# Editing a minibinder against a Paenibacillus helix-turn-helix protein

The target is a helix-turn-helix conjugative transposon-like domain-containing protein from Paenibacillus, or possibly one domain of it.

Target sequence: METFITLVKEAKQNNRHAMQLIINRFKPKLDSSLTQTSSQEREDLKQEVSLRIIEAIYRYDLNSTPGFWEFYESVQSKVNKEK

Starting minibinder, 94 residues: PSSEEIVELVKLMSKYRKKKAKEAMKSEDEDDLIIVLLRYMENINILEILYEEAIEEDDKELEKFLKKEIKEAVKIMKEVLAVILKVLKKKRKN

This is the structural model for those sequences.
């Protein structure tokens, strides 16, 4: 299972497949939030939200959550070191 | 790290993320809302990884805690997304 941060790193380096995988993670949430919207407006809104997400990914600060992310990485490192 | 350390860090991050989500939803600033949405996806992904590890280690108390945290994080993310869609609908009419 690829982590969200791994996909973001690849997407920022113009890996279009990684970007698509990120967008695909949002699609179920978009669909559930739009059940009461007309099918035409629903598709237009999904496209616009997807474009906003893409724009935001390029400026996403991978270092702005250092406490929890650093902690999680140290847990993974300790598991690998021990054996 | 211990289950207690994991719980404490998750609670601190949840509190911080919830504060940011509430601020963004109140301001209705599109850029802030989209960033919060991405931060919630990151948070949920981390929680899911920890949840799977708690299951593998048969840590039922941590498993229960993480399942509850994931459910709450998903709820808030959907609230943020609903506000994003409201803001975008207003822009389309203008």
């Amino acid at each position: 299972m690829e982590t969200f941060i791994t996909l973001v790193k690849e997407a920022k380096q113009n890996n279009r497949h990684a970007m698509q995988l990120i967008i695909n993670r949002f699609k179920p949430k978009l669909d559930s939030s739009l059940t009461q919207t007309s099918s035409q407006e629903r598709e237009d809104l999904k496209q616009e939200v997807s474009l906003r997400i893409i724009e935001a990914i390029y400026r996403y600060d991978l270092n702005s959550t250092p406490g929890f992310w650093e902690f999680y990485e140290s847990v993974q490192s300790k598991v690998n070191k021990e054996k | 790290p211990s289950s207690e350390e994991i719980v404490e860090l998750v609670k601190l991050m949840s509190k911080y993320r919830k504060k940011k989500a509430k601020e963004a939803m109140k301001s209705e600033d599109e850029d802030d809302l989209i960033i919060v949405l991405l931060r919630y996806m990151e948070n949920i992904n981390i929680l899911e990884i920890l949840y799977e590890e708690a299951i593998e280690e048969d840590d039922k108390e941590l498993e229960k805690f993480l399942k509850k945290e994931i459910k709450e994080a998903v709820k808030i993310m959907k609230e943020v997304l609903a506000v994003i869609l409201k803001v975008l609908k207003k822009k389309r009419k203008n």

The site is mostly helical. The binder's second helix lies across a hydrophobic patch that includes target Phe4, Phe26, Ile53, Ala56 and Tyr60, bordered by target Arg52 and Arg59. Its first helix meets target Phe68 and Phe71, and its third runs from target Lys29 toward Asp44.

All structures and binding changes here are computational predictions, and none has been checked by measurement. Each design edits the parent, meaning the best binder so far.

## Design 1: tyrosine in place of Leu9

Q: Does this edit compromise predicted binding relative to the starting design?

A: No, it is a predicted improvement. On the first helix, both leucine and tyrosine rest against target Phe71. The partner is unchanged, so the gain may come from a broader, aromatic surface meeting that ring. Tyr9 is carried forward.

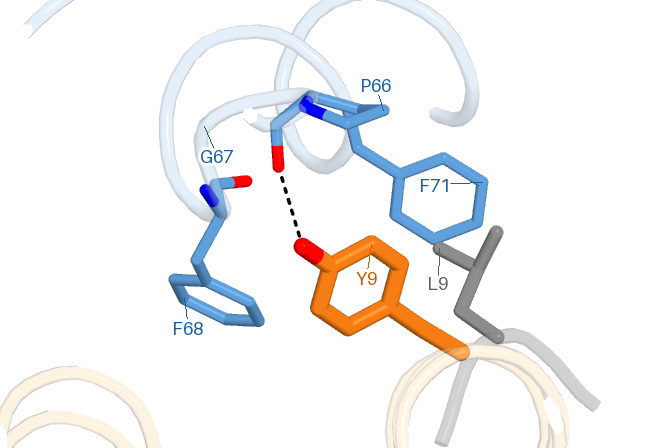
Tyrosine in place of Leu9 near target Phe68 and Phe71, with the old side chain gray, the new one orange and target residues blue. Throughout, dashed lines are the polar contacts of just the one model drawn; the text counts only contacts that most of the models share.

## Design 2: threonine in place of Tyr9, leucine in place of Ile49, methionine in place of Leu50

Q: Would this variant hurt the binder's modelled grip?

A: Yes, it is expected to weaken binding. Thr9 touches target Phe68 and Tyr72 as well as Phe71, while position 49 still grazes target Thr3 and position 50 still meets target Phe68. Losing the aromatic ring may outweigh the new contacts, though the edits are not separated. The parent stays.

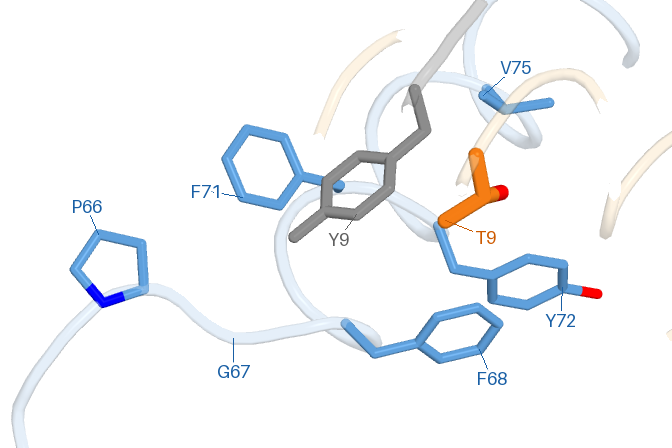
Threonine in place of Tyr9, with target Phe68, Phe71 and Tyr72.

## Design 3: glutamate in place of Asp31, leucine in place of Ile34, glutamine in place of Ile35, isoleucine in place of Leu88

Q: Is predicted complex formation favoured or disfavoured by these edits?

A: Favoured, in the model. On the second helix, the longer Glu31 forms a salt bridge with target Arg59, where the parent's aspartate has no stable contact. Leu34 keeps target Arg52 and adds Ala56. Gln35 hydrogen-bonds to the backbone of target Ala56, a residue isoleucine only brushes, and leans on target Tyr60. On the third helix, Ile88 adds target Arg52. Any of these could contribute, and all four are carried forward.

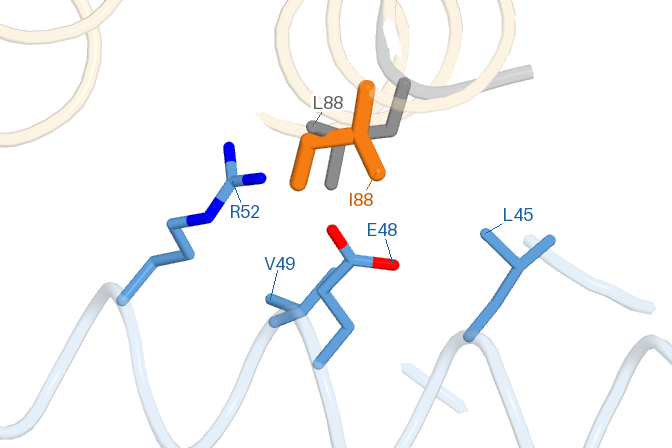
Isoleucine in place of Leu88, with target Glu48, Val49 and Arg52.

## Design 4: leucine in place of Glu42, alanine in place of Leu81 and of Lys91

Q: Does this variant show enhanced predicted affinity over the parent?

A: No, predicted affinity is greatly diminished. Leu42 still meets target Phe4 and Ile5 but cannot make glutamate's hydrogen bond to target Tyr60. Ala81 gives up leucine's packing against target Lys29 and Leu30. Position 91 has no lasting contact either way, so the other two edits are likelier causes. None is kept.

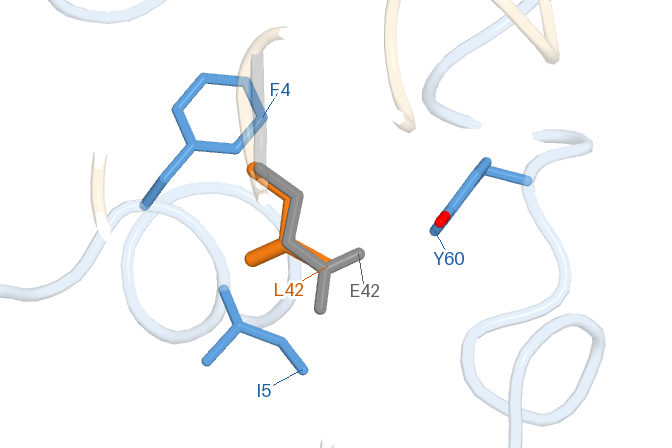
Leucine in place of Glu42, with target Phe4, Ile5 and Tyr60.

## Design 5: methionine in place of Pro1, alanine in place of Glu30, leucine in place of Glu31

Q: Imagine a binder that differs from the parent only by these edits. How would its predicted affinity compare?

A: It is predicted to be comparable. Position 1 touches target Val75 either way. Ala30 and Leu31 lose the salt bridges to target Arg52 and Arg59, which suggests that these charge pairs add little, perhaps because water competes for them. The parent stays.

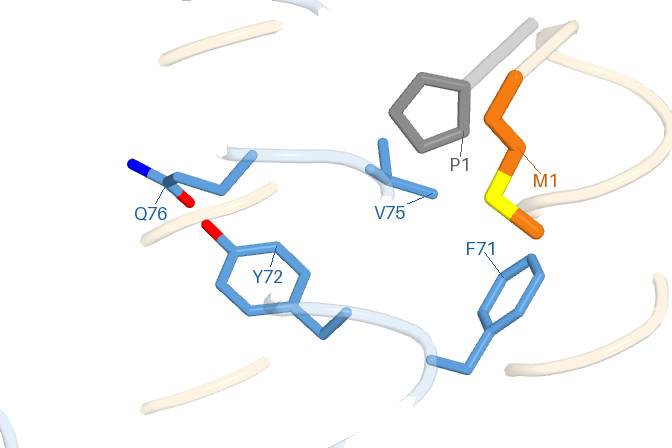
Methionine in place of Pro1, with target Phe71, Tyr72 and Val75.

## Design 6: asparagine in place of Lys78

Q: Does this edit compromise predicted binding relative to the parent?

A: No, the two match in the prediction. Lys78, on the third helix, only skims target Lys29 and Ser32, and asparagine likewise skims Lys29. There seems to be little contact to lose. The edit is not kept.

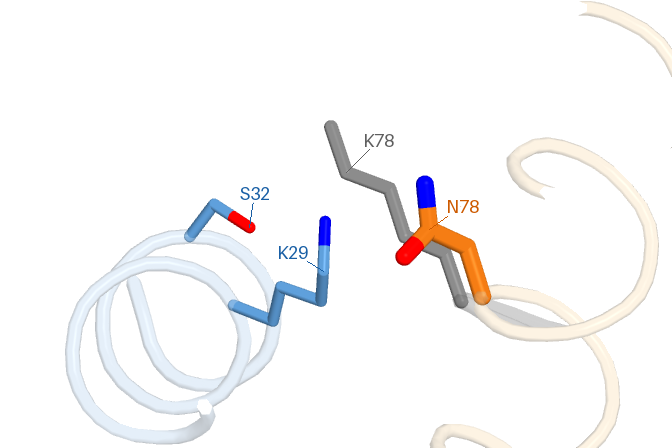
Asparagine in place of Lys78, with target Lys29 and Ser32.

## Design 7: tryptophan in place of Leu34

Q: Would this variant hurt the binder's modelled grip?

A: No, it is expected to improve it. The binder's leucine reaches target Arg52 and Ala56, while tryptophan also spans target Phe26, Val49 and Ile53. Its large ring plausibly covers this hydrophobic patch more fully, although binder Leu37 loses target Ile53 and binder Leu38 loses target Phe26. Contacts also appear farther away, including a hydrogen bond from binder Glu5 to target Tyr72. Trp34 is carried forward.

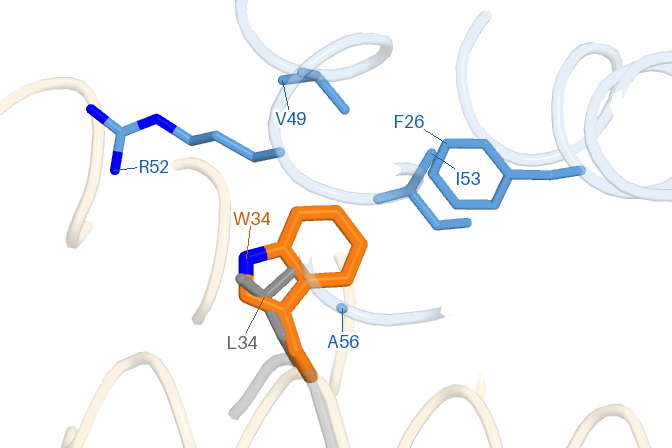
Tryptophan in place of Leu34, with target Phe26, Val49, Arg52, Ile53 and Ala56.

## Design 8: methionine in place of Leu37, tyrosine in place of Leu38, leucine in place of Glu42

Q: Is predicted complex formation favoured or disfavoured by these edits?

A: Strongly disfavoured, in the model. Met37 keeps target Phe26, but Tyr38 loses target Ile53, Leu42 loses the hydrogen bond to target Tyr60, and the binder shifts on the target. Tyrosine may be too bulky for the middle of the interface, and the edit at 42 is shared with design 4. The parent stays.

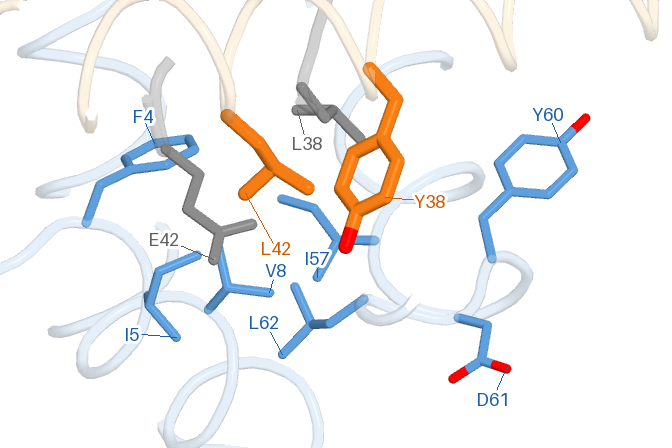
Tyrosine in place of Leu38 and leucine in place of Glu42, with target Phe4, Ile57 and Tyr60.

## Design 9: isoleucine in place of Leu81

Q: Does this variant show enhanced predicted affinity over the parent?

A: No, predicted affinity is comparable. Isoleucine keeps target Phe26, Lys29 and Ser33 and adds Leu30, so a similarly sized hydrophobic residue appears to serve equally well. The link from binder Glu5 to target Tyr72 disappears without evident cost. Leu81 stays.

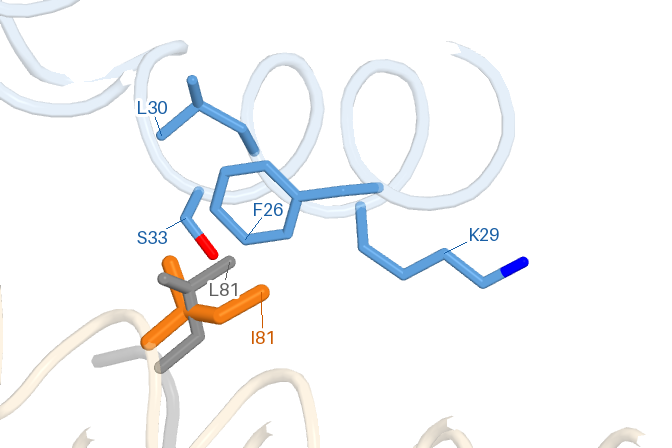
Isoleucine in place of Leu81, with target Phe26, Lys29, Leu30 and Ser33.

## Design 10: threonine in place of Leu85

Q: Imagine the parent with only this edit. How would its predicted affinity compare?

A: It is predicted to be lower. From the third helix, Leu85 nestles among target Leu30, Ser33, Leu34 and Leu45. Of these, threonine retains only target Leu34. A shorter, polar side chain probably fills this leucine-rich hollow poorly. Leu85 stays.

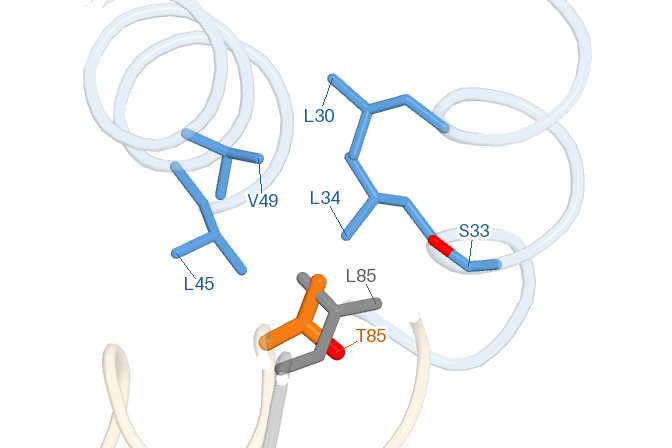
Threonine in place of Leu85, with target Leu30, Ser33, Leu34 and Leu45.

## Design 11: histidine in place of Arg39, tyrosine in place of Glu42, phenylalanine in place of Leu81, lysine in place of Ile88

Q: Do these edits compromise predicted binding relative to the parent?

A: Yes, predicted binding suffers severely. In the parent, Arg39 and Glu42 both hydrogen-bond to target Tyr60, Leu81 meets target Phe26, Lys29 and Ser33, and Ile88 meets target Arg52. The variant cannot be placed reliably on the target, so its contacts cannot explain the loss. Nothing is kept.

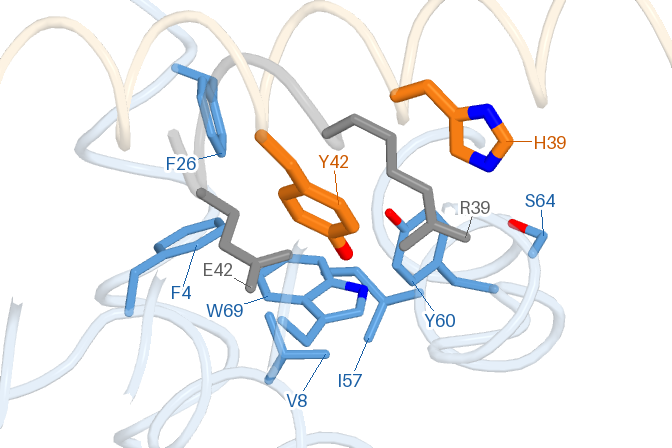
Tyrosine in place of Glu42 and histidine in place of Arg39, with target Phe4, Tyr60 and Ser64.

## Design 12: leucine in place of Trp34, aspartate in place of Arg39, isoleucine in place of Leu81

Q: Would this variant hurt the binder's modelled grip?

A: Yes, weaker binding is expected. Binder Leu34 retreats to target Arg52 and Ala56. Asp39 still hydrogen-bonds to target Tyr60 and Ser64, but loses arginine's packing against that tyrosine and its bond to the backbone of target Asp61. Ile81 keeps leucine's contacts and is neutral alone in design 9, which points toward position 34, 39 or both. The parent stays.

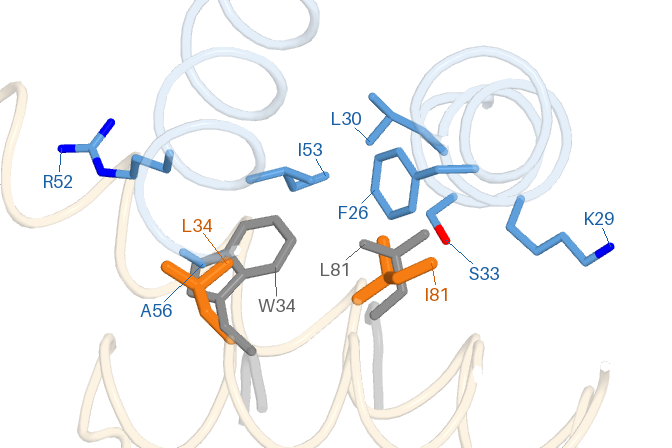
Leucine in place of Trp34 and isoleucine in place of Leu81, with target Phe26, Lys29, Arg52 and Ala56.

## Design 13: leucine in place of Met13, lysine in place of Arg39, alanine in place of Met41

Q: Is predicted complex formation favoured or disfavoured by these edits?

A: Disfavoured, in the model. Leu13 loses target Phe71 and only brushes Thr65. Lys39 keeps the positive charge but drops the hydrogen bonds to target Tyr60 and the Asp61 backbone, perhaps because it lacks arginine's broad, branched tip. Ala41 still meets target Phe4 and Phe26, with less surface to offer. No single cause is isolated, and the parent stays.

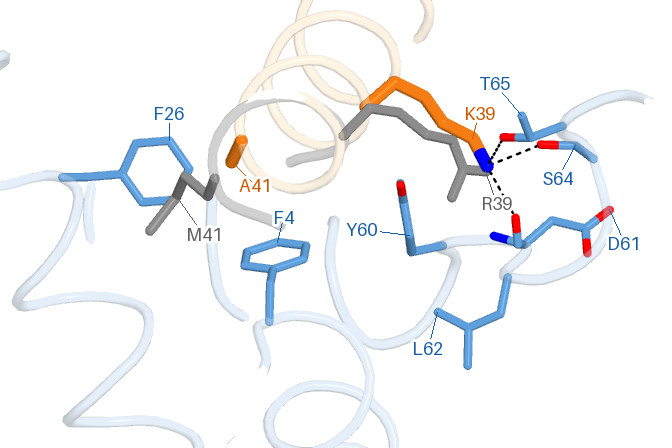
Lysine in place of Arg39 and alanine in place of Met41, with target Phe4, Phe26, Tyr60 and Ser64.

## Design 14: glutamate in place of Gln35

Q: Does this variant show enhanced predicted affinity over the parent?

A: No, computed affinity is comparable. Charged glutamate cannot donate glutamine's hydrogen bond to the backbone of target Ala56, and it only grazes target Tyr60. The salt bridge from binder Glu31 to target Arg59 also goes, so this edge seems forgiving. Gln35 stays.

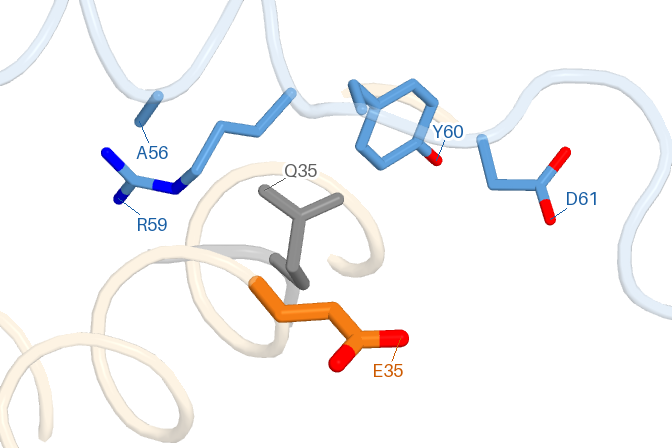
Glutamate in place of Gln35, with target Ala56, Arg59 and Tyr60.

## Design 15: leucine in place of Met13, methionine in place of Lys78, arginine in place of Lys89

Q: Imagine the parent with only these edits. How would its predicted affinity compare?

A: It is predicted to be higher. Position 13 trades target Phe71 for Phe68. Met78 settles against target Lys29, which the like-charged lysine only skims. Arg89 keeps the hydrogen bond to target Thr37 and exchanges packing against target Leu45 for a salt bridge with target Glu41. The credit cannot be divided, and all three edits are carried forward.

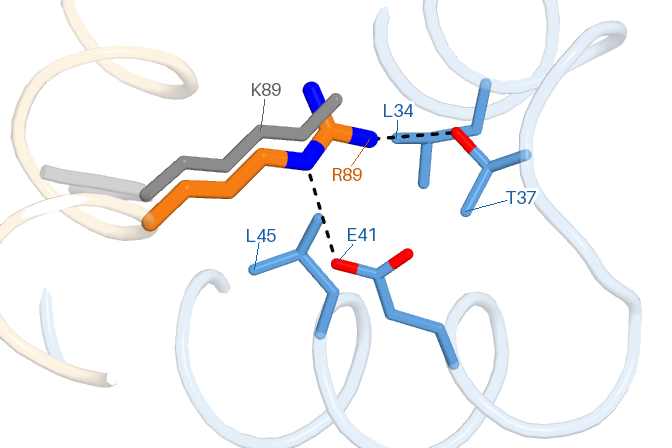
Arginine in place of Lys89, with target Thr37, Glu41 and Leu45.

## Design 16: alanine in place of Val10, methionine in place of Leu13, valine in place of Leu38

Q: Do these edits compromise predicted binding relative to the parent?

A: Yes, predicted binding is weaker. Ala10 loses a faint contact with target Phe68, and Met13 loses a firmer one. Val38 keeps target Ile57 and Tyr60 and gains Phe4, but gives up Ile53 and Ala56. Binder Trp34 also loses target Phe26 and Ala56. Poorer packing on either helix could be responsible. The parent stays.

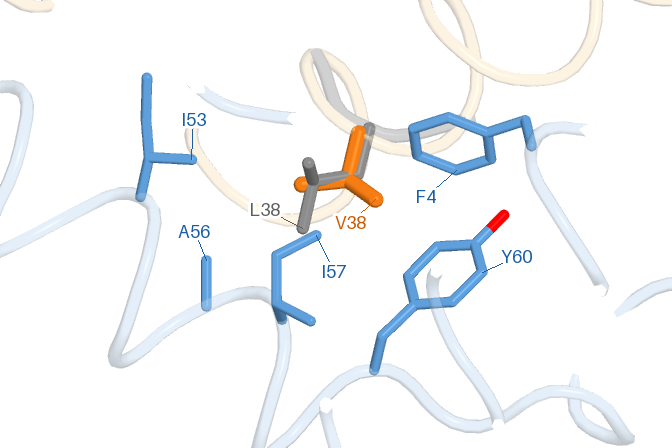
Valine in place of Leu38, with target Phe4, Ile53, Ala56, Ile57 and Tyr60.

## Design 17: asparagine in place of Ile49

Q: Would this variant hurt the binder's modelled grip?

A: No, binding is expected to hold steady. Both side chains sit at the fringe of the interface and hardly reach target Thr3, which may be why a polar residue is tolerated. Ile49 stays.

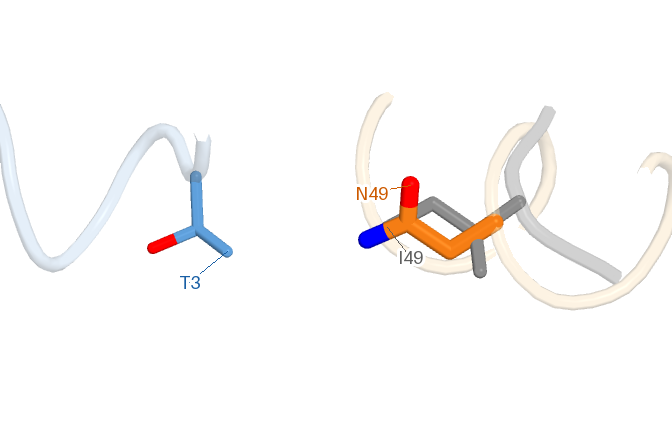
Asparagine in place of Ile49, with target Thr3.

## Design 18: glutamate in place of Arg17, alanine in place of Glu31, phenylalanine in place of Met77, glycine in place of Leu81

Q: Is predicted complex formation favoured or disfavoured by these edits?

A: Strongly disfavoured, in the model. Glu17 loses a light touch on target Thr65, Ala31 loses the salt bridge to target Arg59, and Phe77 adds target Phe26 to Lys29. Gly81 abandons target Phe26, Lys29 and Ser33, and glycine also tends to destabilise helices. That edit is a plausible main cause, echoing design 4, but it is not tested alone. Nothing is kept.

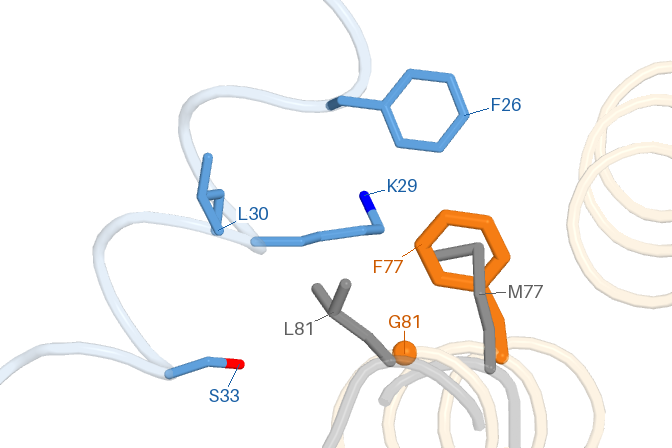
Glycine in place of Leu81 and phenylalanine in place of Met77, with target Phe26, Lys29 and Ser33.

## Design 19: leucine in place of Trp34

Q: Does this variant show enhanced predicted affinity over the parent?

A: No, predicted affinity is comparable. Leucine gives up target Phe26, Val49 and Ile53, while binder Leu37 picks up target Ile53 and binder Leu38 picks up target Phe26. These neighbours may compensate, but they make the same contacts before design 7, so the contacts do not explain why tryptophan's advantage appears only there. Trp34 stays.

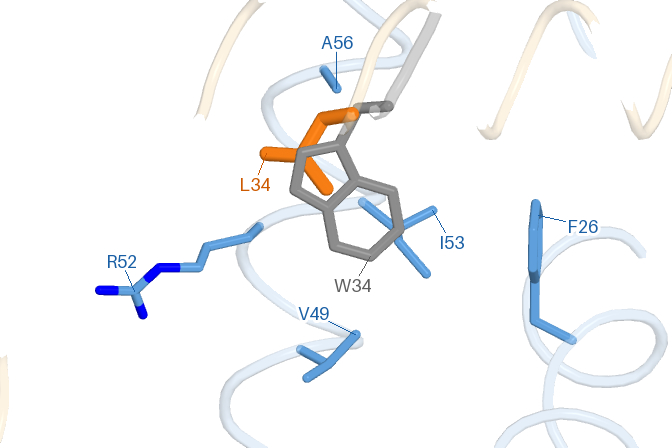
Leucine in place of Trp34, with target Phe26, Val49, Arg52, Ile53 and Ala56.

## The resulting binder

Design 15 is the best overall, with a confidently modelled interface and far better predicted binding than the start. Its new residues are Tyr9, Leu13, Glu31, Trp34, Gln35, Met78, Ile88 and Arg89.

Final sequence: PSSEEIVEYVKLLSKYRKKKAKEAMKSEDEEDLWQVLLRYMENINILEILYEEAIEEDDKELEKFLKKEIKEAVKIMMEVLAVILKVIRKKRKN

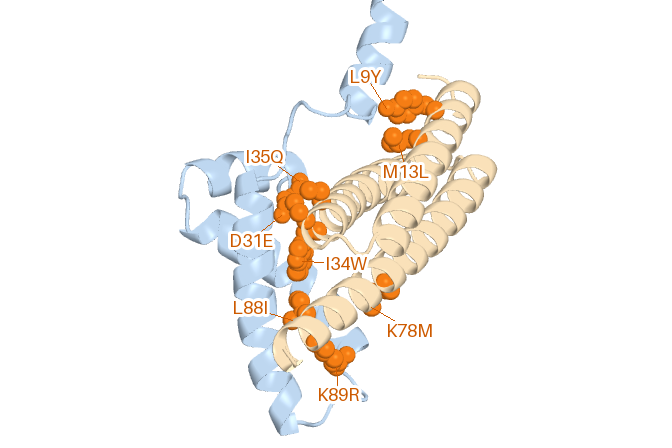
The whole final complex, with the target pale blue, the binder pale orange and side chains that differ from the start as orange spheres.

## What this target wants from a binder

The predictions favour a second helix that combines hydrophobic packing with hydrogen bonds around target Tyr60. That means leucine at binder position 38, arginine at 39 and glutamate at 42. Every design that alters one of these fares worse, though always alongside other edits. Position 34 suits a hydrophobic residue, with tryptophan beating leucine in one parent and tying in another.

On the third helix, the predictions favour leucine or isoleucine at 81 and leucine at 85. On the first, they favour tyrosine at 9, against target Phe71. Binder Leu13, Met78 and Arg89 are supported only as a group. Positions 30, 31, 35 and 49 look tolerant, even when a salt bridge or hydrogen bond is lost.

The predictions argue against shrinking position 81 to alanine or glycine, putting a small polar residue at 85, changing the size of Leu38, or trading away the hydrogen bonds of Arg39 and Glu42.